Q: Which surface of the target, arsenate reductase, does this 79-residue minibinder cover?

The target's sequence is: MSVTIYHNPRCSKSRTTLELLQDKGAELTIVEYLNTPPSALELQNILGMLGMSPRELMRQKEAREAGLDDPALDDEALIAGMVANPIVIERPIVVAGGKARIGRPPEGVLDIL

The starting binder's sequence is: SRREKLMIFWLVLDYMEDEFGVNIDEEGGDSYLVDDIYRYYRRGDPRRARYYLRRLRNRYRNYSRRFRDTIQALIILFR

Folding the sequences together gives this model.
């Protein structure tokens, strides 16, 4: 099965999620999103698959530090903010078969395989 | 069960990040302690998992009492 993980190798949940996917024998595409930020369109598709608003995908502390916690910002501005400041994107994100899951807890991603 | 305790472990780490603003699972060498804690407990070696939890507690010995007590609760959870 072809599986994409948006991975942060500095994060234990991201590393653990990757290990669980490898244990299942998944055919993995690993995207280090801090080096190669997703496009706005890619984020829109991911958000749709997750069933989340942009604010729900953002890490709270990092969003505040980037000025993205402002309640006046609309979804388009928040998505642009995530592209410009990918550190604010919650991780890891796993995409398989048109479904997505955040690996928090890591074991939850096994549900979409 | 062991699996339920591992799920609680991850939830507590998220709580600590939210409550104290500390990204234990991403900061420096601390994140690799989290890997060891998880891996050993998942393998059925709670004594070794607690060893790494105590190392984590020592790294944060100068933090608030609530922070340190939360790590201590994980040690108790993994008995």

A: It covers a largely basic patch: the helix bearing the target's Ser12, Lys13, Arg15 and Thr16, the loop residues Arg59 and Arg91, and the stretch from Arg104 to Glu107. The binder meets it with helices 1 and 2 and the loop between them. Every structure and outcome here is computed, not measured. Each step edits the best design so far, the incumbent, and is compared with it.

Q: What do Asp14→Gly, Glu26→Trp and Arg42→Pro do to the binder?

A: The design ranks far lower and is dropped. Asp14 forms salt bridges with the target's Lys13 and Arg104, and Glu26 with its Arg59 and Arg91. The variant cannot be placed reliably. Losing both acids may contribute, as may putting glycine and proline into helices.

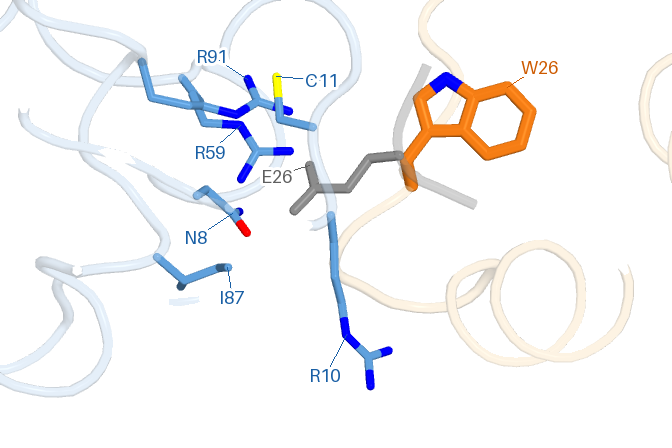
Glu26→Trp near the target's Arg59 and Arg91, with the old side chain gray, the new one orange and target residues blue. Here and below, any dashes link polar atoms that lie close in one sampled model; the text counts only contacts that most of the models share.

Q: What about Gln72→Asp, in helix 4?

A: Predicted affinity rises, and this becomes the incumbent. Neither side chain keeps a steady contact with the target, so the contacts do not explain the gain.

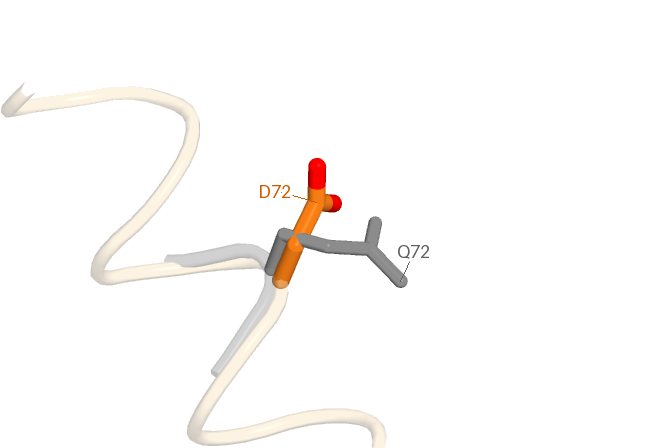
Gln72→Asp, with the old binder laid onto the new pose and no target residue close enough to draw.

Q: And Tyr32→Gly, in helix 2?

A: It is predicted to diminish binding, so tyrosine stays. The ring's contact with the target's Arg15 disappears, along with a backbone hydrogen bond between binder Ser31 and that arginine. Flexible glycine may loosen this part of the helix.

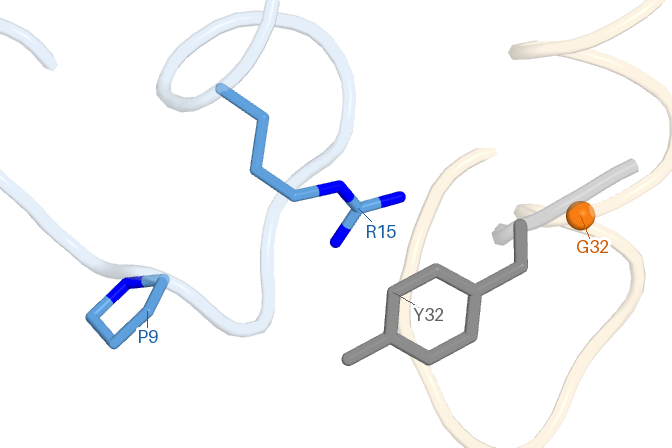
Tyr32→Gly beside the target's Pro9 and Arg15.

Q: How do Arg3→Leu, Trp10→Tyr and Ser31→Glu fare?

A: Predicted affinity falls sharply, and the incumbent stands. In helix 1, Trp10 nestles against the target's Lys13, Thr16, Pro105 and Pro106 and hydrogen-bonds to its Glu107, while Ser31 in helix 2 bonds to its Arg15. The variant has no dependable placement. Tyrosine may cover the site less well than the larger indole, but that edit is not isolated.

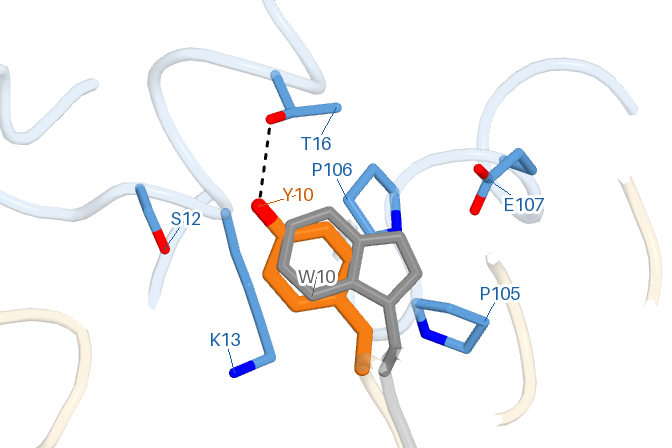
Trp10→Tyr among the target's Lys13, Thr16, Pro105 and Pro106.

Q: What follows from Glu27→Asp, in the loop?

A: The ranking hardly moves, and the edit is not kept. Neither acid engages the target steadily, so shortening the side chain probably leaves the interface alone.

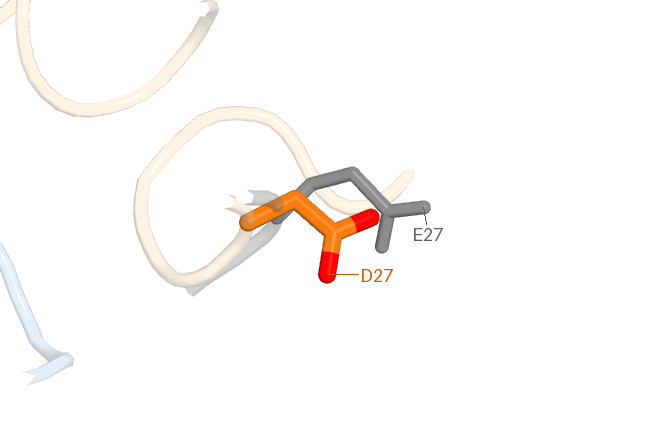
Glu27→Asp, with no target residue near enough to show.

Q: Does Met7→Glu, in helix 1, change anything?

A: Predicted affinity stays about level, so methionine remains. The side chain trades the target's Pro105 for its Glu107, bringing like charges together, and binder Glu26 loses contact with target Arg10. Position 7 seems tolerant even of an apparent mismatch.

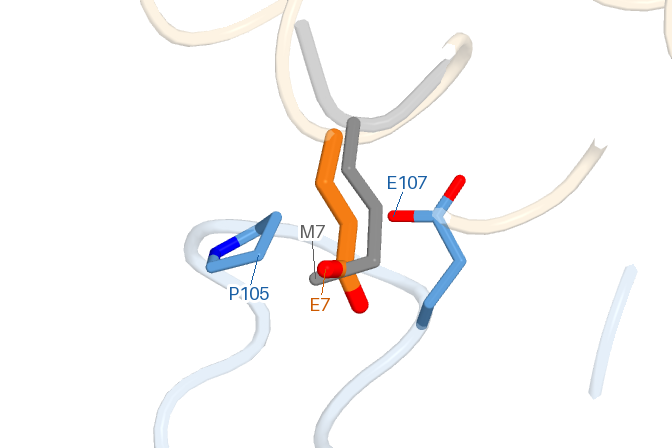
Met7→Glu near the target's Pro105 and Glu107.

Q: What about Glu26→Asp, Val34→Met and Tyr38→Met in one step?

A: The variant ranks alongside the incumbent without replacing it. Asp26 retains the salt bridges to the target's Arg59 and Arg91, suggesting that a shorter acid can serve. In helix 2, Met34 only grazes target Ser12, where valine rests, and Met38 gives up tyrosine's contacts with target Thr16 and Glu107. Binder Asp35 also loses its hydrogen bond to that serine. New contacts, such as binder Leu6 against target Glu107, may compensate.

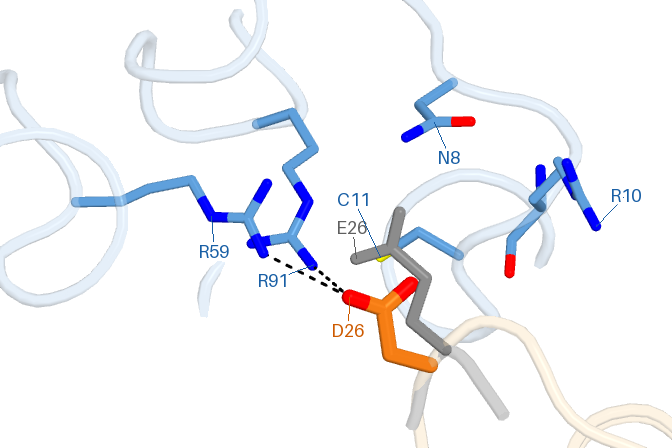
Glu26→Asp near the target's Asn8, Arg59 and Arg91.

Q: And Met7→Ile, Leu11→Tyr and Tyr63→Ala?

A: Together they are predicted to boost binding, and all carry forward. Position 7 shifts from the target's Pro105 to its Glu107, while Tyr11 settles against that proline, which leucine does not steadily reach. Loop position 63 has no lasting target contact either way. Aromatic rings often stack well on proline, but no single edit can take the credit.

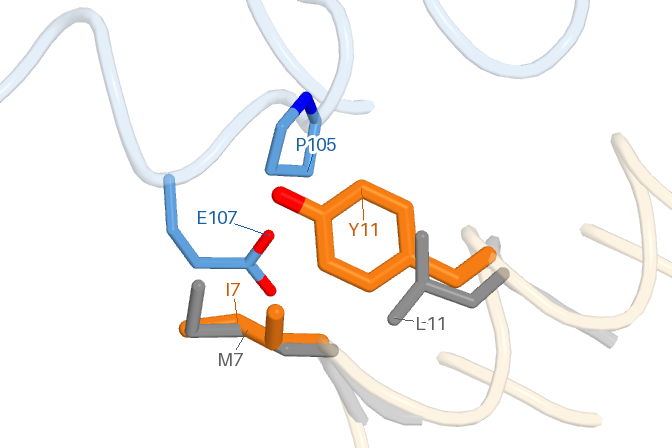
Met7→Ile and Leu11→Tyr beside the target's Pro105 and Glu107.

Q: What comes of Asp14→Gln, Gly28→Pro, Arg39→Lys and Asn58→Arg?

A: This design ranks higher and becomes the incumbent. Gln14 hydrogen-bonds to the target's Arg104 in place of aspartate's salt bridges, and Lys39 lacks arginine's bridge to target Glu19. Positions 28 and 58 hold no target contact before or after. Target Ser12 gains a hydrogen bond with binder Asp25 and loses its bond with binder Asp35. Given these losses, the contacts do not readily explain the improvement.

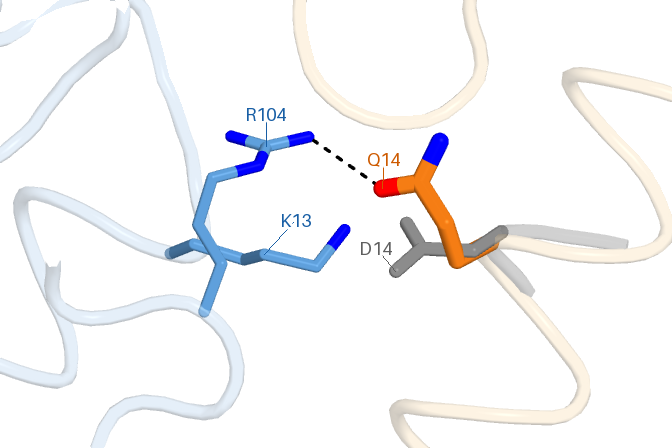
Asp14→Gln near the target's Lys13 and Arg104.

Q: How about Arg3→Tyr, Trp10→Met and Arg42→Met?

A: Predicted affinity falls steeply, and none is kept. Arg3 only skims the target, but Trp10 makes broad contact, and Arg42 in helix 2 pairs with target Asp23. No trustworthy complex emerges. Methionine offers neither a flat ring nor a positive charge, so either replacement could contribute.

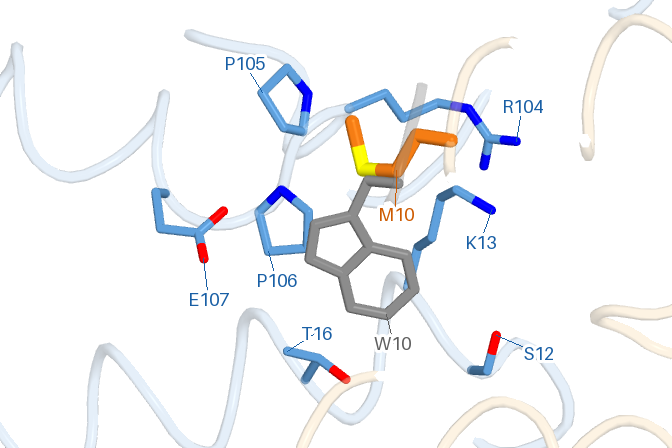
Trp10→Met among the target's Lys13, Thr16, Pro105 and Glu107.

Q: What happens with Gln14→Phe, Glu26→Lys, Asp35→Gln and Tyr38→Gln?

A: The combination ranks lower and is set aside. Lys26 loses glutamate's bridges to the target's Arg59 and Arg91, and Gln35 swaps a salt bridge to its Arg15 for a hydrogen bond. Phe14 lies against target Lys13, Arg104 and Pro105 without glutamine's hydrogen bond, and Gln38 bonds to target Glu19 instead of Glu107. Binder Asp25 also loses backbone hydrogen bonds. A poorer charge match to this basic patch is a plausible cause.

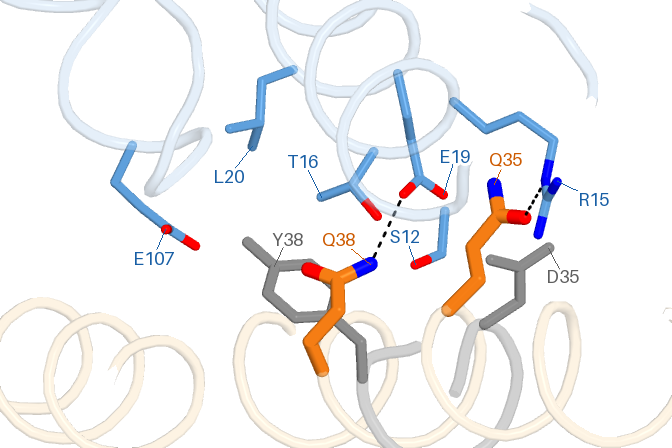
Tyr38→Gln and Asp35→Gln near the target's Arg15, Thr16, Glu19 and Glu107.

Q: And Glu17→Arg, Asp25→Ser, Tyr32→Phe and Arg42→Asp?

A: They are predicted to diminish binding greatly, so the incumbent holds. Its loop residue Asp25 hydrogen-bonds to the target's Ser12 and the backbone of its Lys13, and bridges to its Arg91 and Arg104. The variant's position is uncertain. Serine cannot form those bridges, while Arg17 might repel target Arg104, and Asp42 might repel target Asp23.

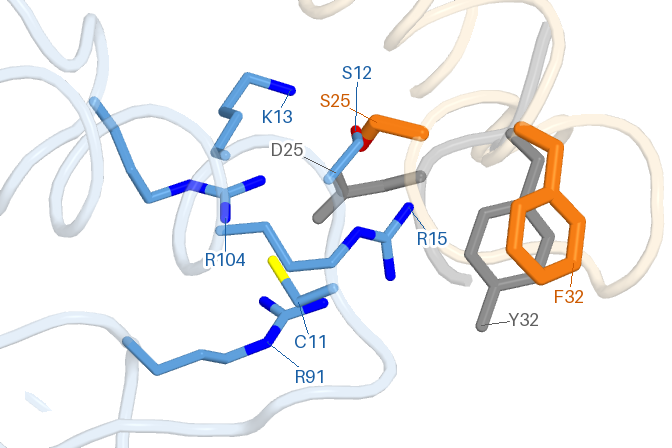
Asp25→Ser and Tyr32→Phe, laid onto the earlier design's pose, near the target's Ser12, Arg15, Arg91 and Arg104.

Q: Where do Tyr11→Ile, Gln14→Tyr and Ser31→Asp leave the design?

A: It ranks much lower and is discarded. The original residues touch the target's Pro105, Arg104 and Arg15, respectively, and the variant finds no convincing fit. An acid near Arg15 looks attractive, but serine's small hydroxyl may suit the geometry better. The helix 1 edits could also be responsible.

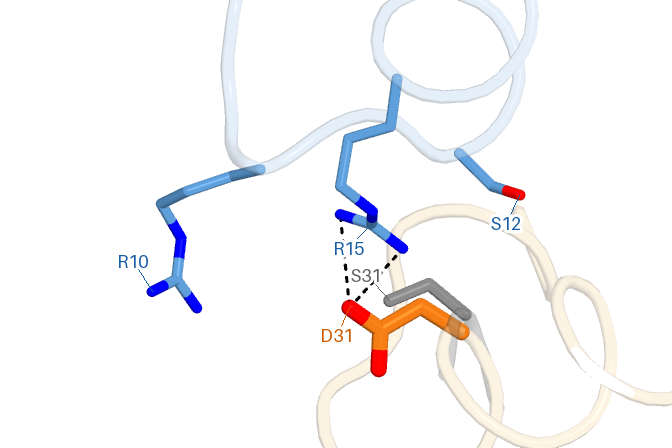
Ser31→Asp near the target's Arg10, Ser12 and Arg15.

Q: What about Glu17→Arg, Asp25→Asn and Tyr38→Leu?

A: Predicted affinity falls a long way, leaving the incumbent in place. The new contacts cannot be assigned reliably. Asparagine resembles Asp25 in shape but lacks the charge that pairs with the target's Arg91 and Arg104, and leucine cannot make Tyr38's hydrogen bond to target Glu107. Glu17 in helix 1 only brushes the target, though reversing its charge may matter too.

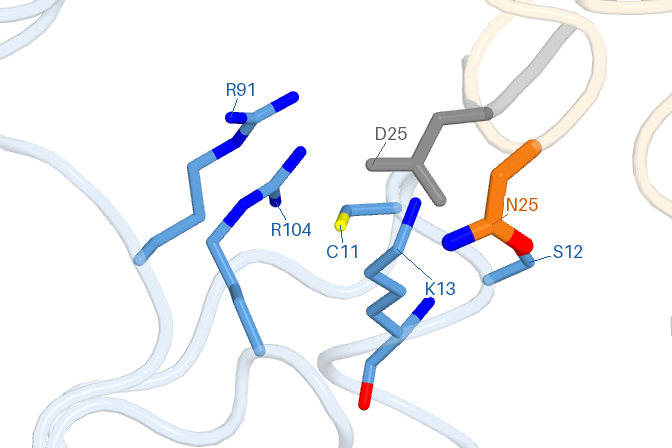
Asp25→Asn, laid onto the earlier design's pose, by the target's Ser12, Arg91 and Arg104.

Q: What does Tyr11→Leu do alone?

A: The ranking is essentially unchanged, and tyrosine stays. Contact with the target's Pro105 goes, while binder Asp25 gains a salt bridge to target Lys13. The ring therefore seems dispensable here, although it arrives in an improving step.

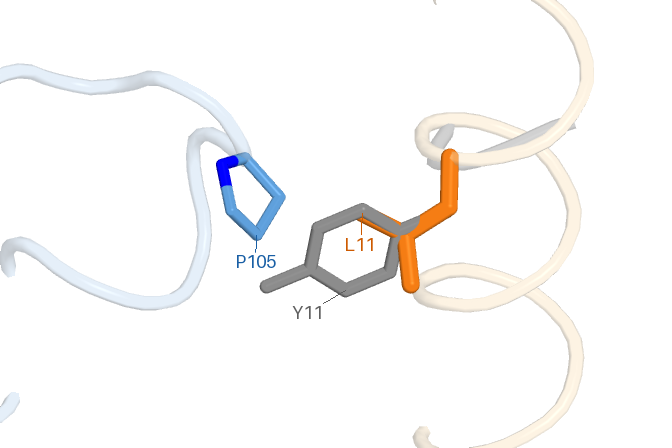
Tyr11→Leu beside the target's Pro105.

Q: How do Trp10→Tyr, Ser31→Glu, Tyr32→Asp and Asp72→Leu fare?

A: The variant ranks far below the incumbent and is not adopted. Its bound arrangement is unresolved. The edits replace the broadly contacting indole, put neighboring acids where serine and tyrosine meet the target's Arg15, and remove the favorable Asp72, so several causes are possible.

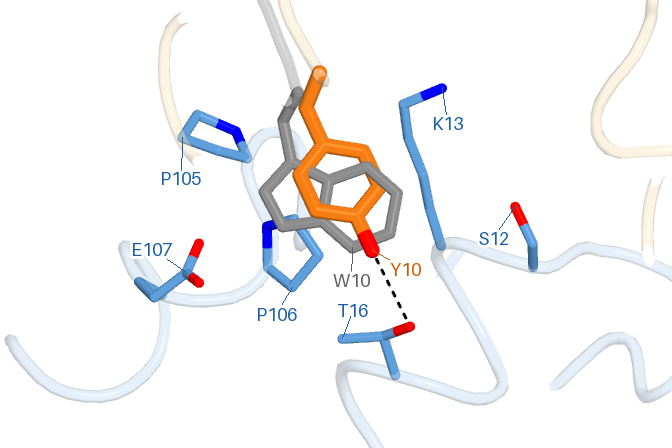
Trp10→Tyr near the target's Thr16, Pro105, Pro106 and Glu107.

Q: And Tyr32→Glu by itself?

A: Predicted affinity holds roughly steady, and the incumbent remains. Glutamate scarcely reaches the target's Arg15, against which tyrosine rests. Since glycine ranks lower here, supporting the helix may matter more than the ring contact, though glutamate's charge might also compensate.

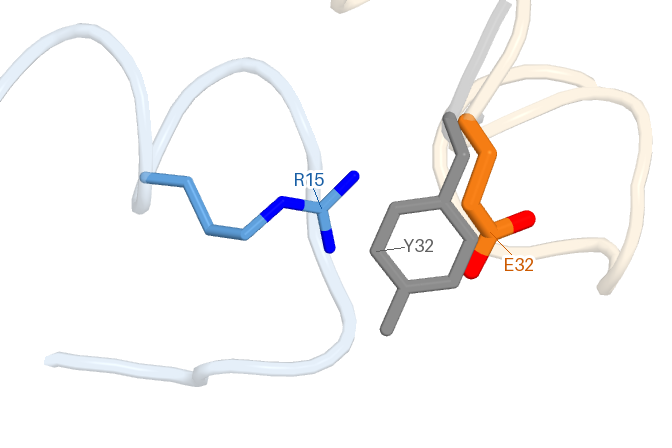
Tyr32→Glu beside the target's Arg15.

Q: What results from Glu17→Arg, Asp25→Asn and Tyr38→Gly?

A: The set is predicted to diminish binding severely and is rejected. With no reliable placement, the cause is an inference: Asp25's charge is again missing beside the target's arginines, Arg17 adds positive charge nearby, and glycine removes the ring that meets target Thr16 and Glu107.

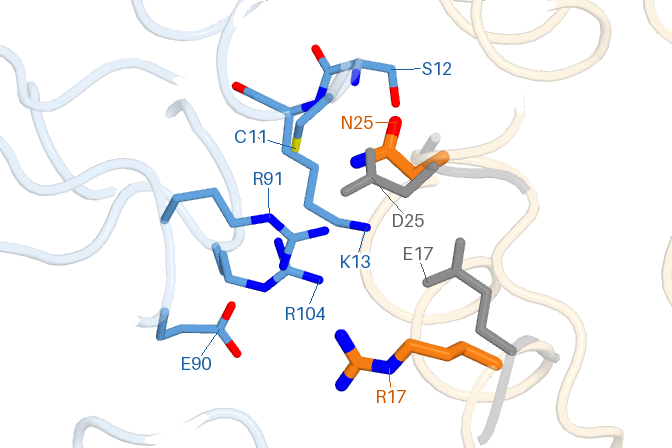
Asp25→Asn and Glu17→Arg, laid onto the earlier design's pose, near the target's Lys13, Arg91 and Arg104.

Q: Which design is best overall?

A: The one carrying Met7→Ile, Leu11→Tyr, Asp14→Gln, Gly28→Pro, Arg39→Lys, Asn58→Arg, Tyr63→Ala and Gln72→Asp. It ranks far higher than the start, and its interface is predicted with confidence.

Its sequence is: SRREKLIIFWYVLQYMEDEFGVNIDEEPGDSYLVDDIYKYYRRGDPRRARYYLRRLRRRYRNASRRFRDTIDALIILFR

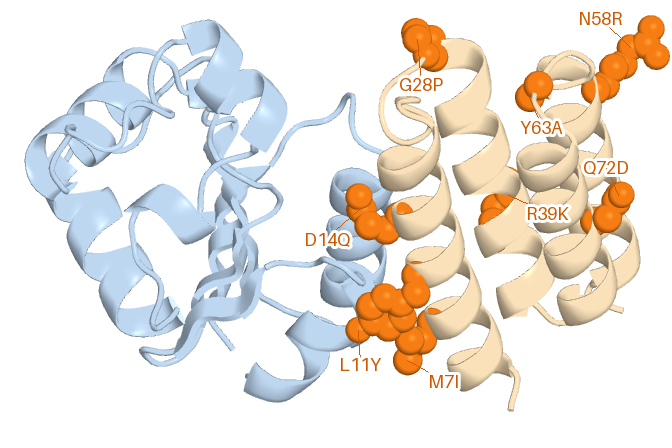
The whole final complex, with the target pale blue, the binder pale orange and side chains that differ from the start as orange spheres.

Q: So what does this target want from a binder?

A: The predictions favor acids facing its basic patch: binder Asp25 at the target's Ser12, Arg91 and Arg104, glutamate or aspartate at position 26 for its Arg59 and Arg91, and Asp35 for its Arg15. They also favor the binder's broad Trp10 ring against the target's Lys13, Thr16, Pro105 and Pro106, and a small, hydrogen-bonding Ser31 beside target Arg15. Binder Gln14, Tyr38 and Arg42 add polar contacts with target Arg104, Glu107 and Asp23, respectively.

Binder positions 7, 11, 27, 32, 34 and 38 tolerate some change, and aspartate at 72 is favored without steady target contact. The predictions argue against glycine at 32, positive charge at 17 or 26, and replacing Trp10, Asp25 or Ser31. Apart from the glycine, those warnings come from combined edits, so each residue's share remains uncertain.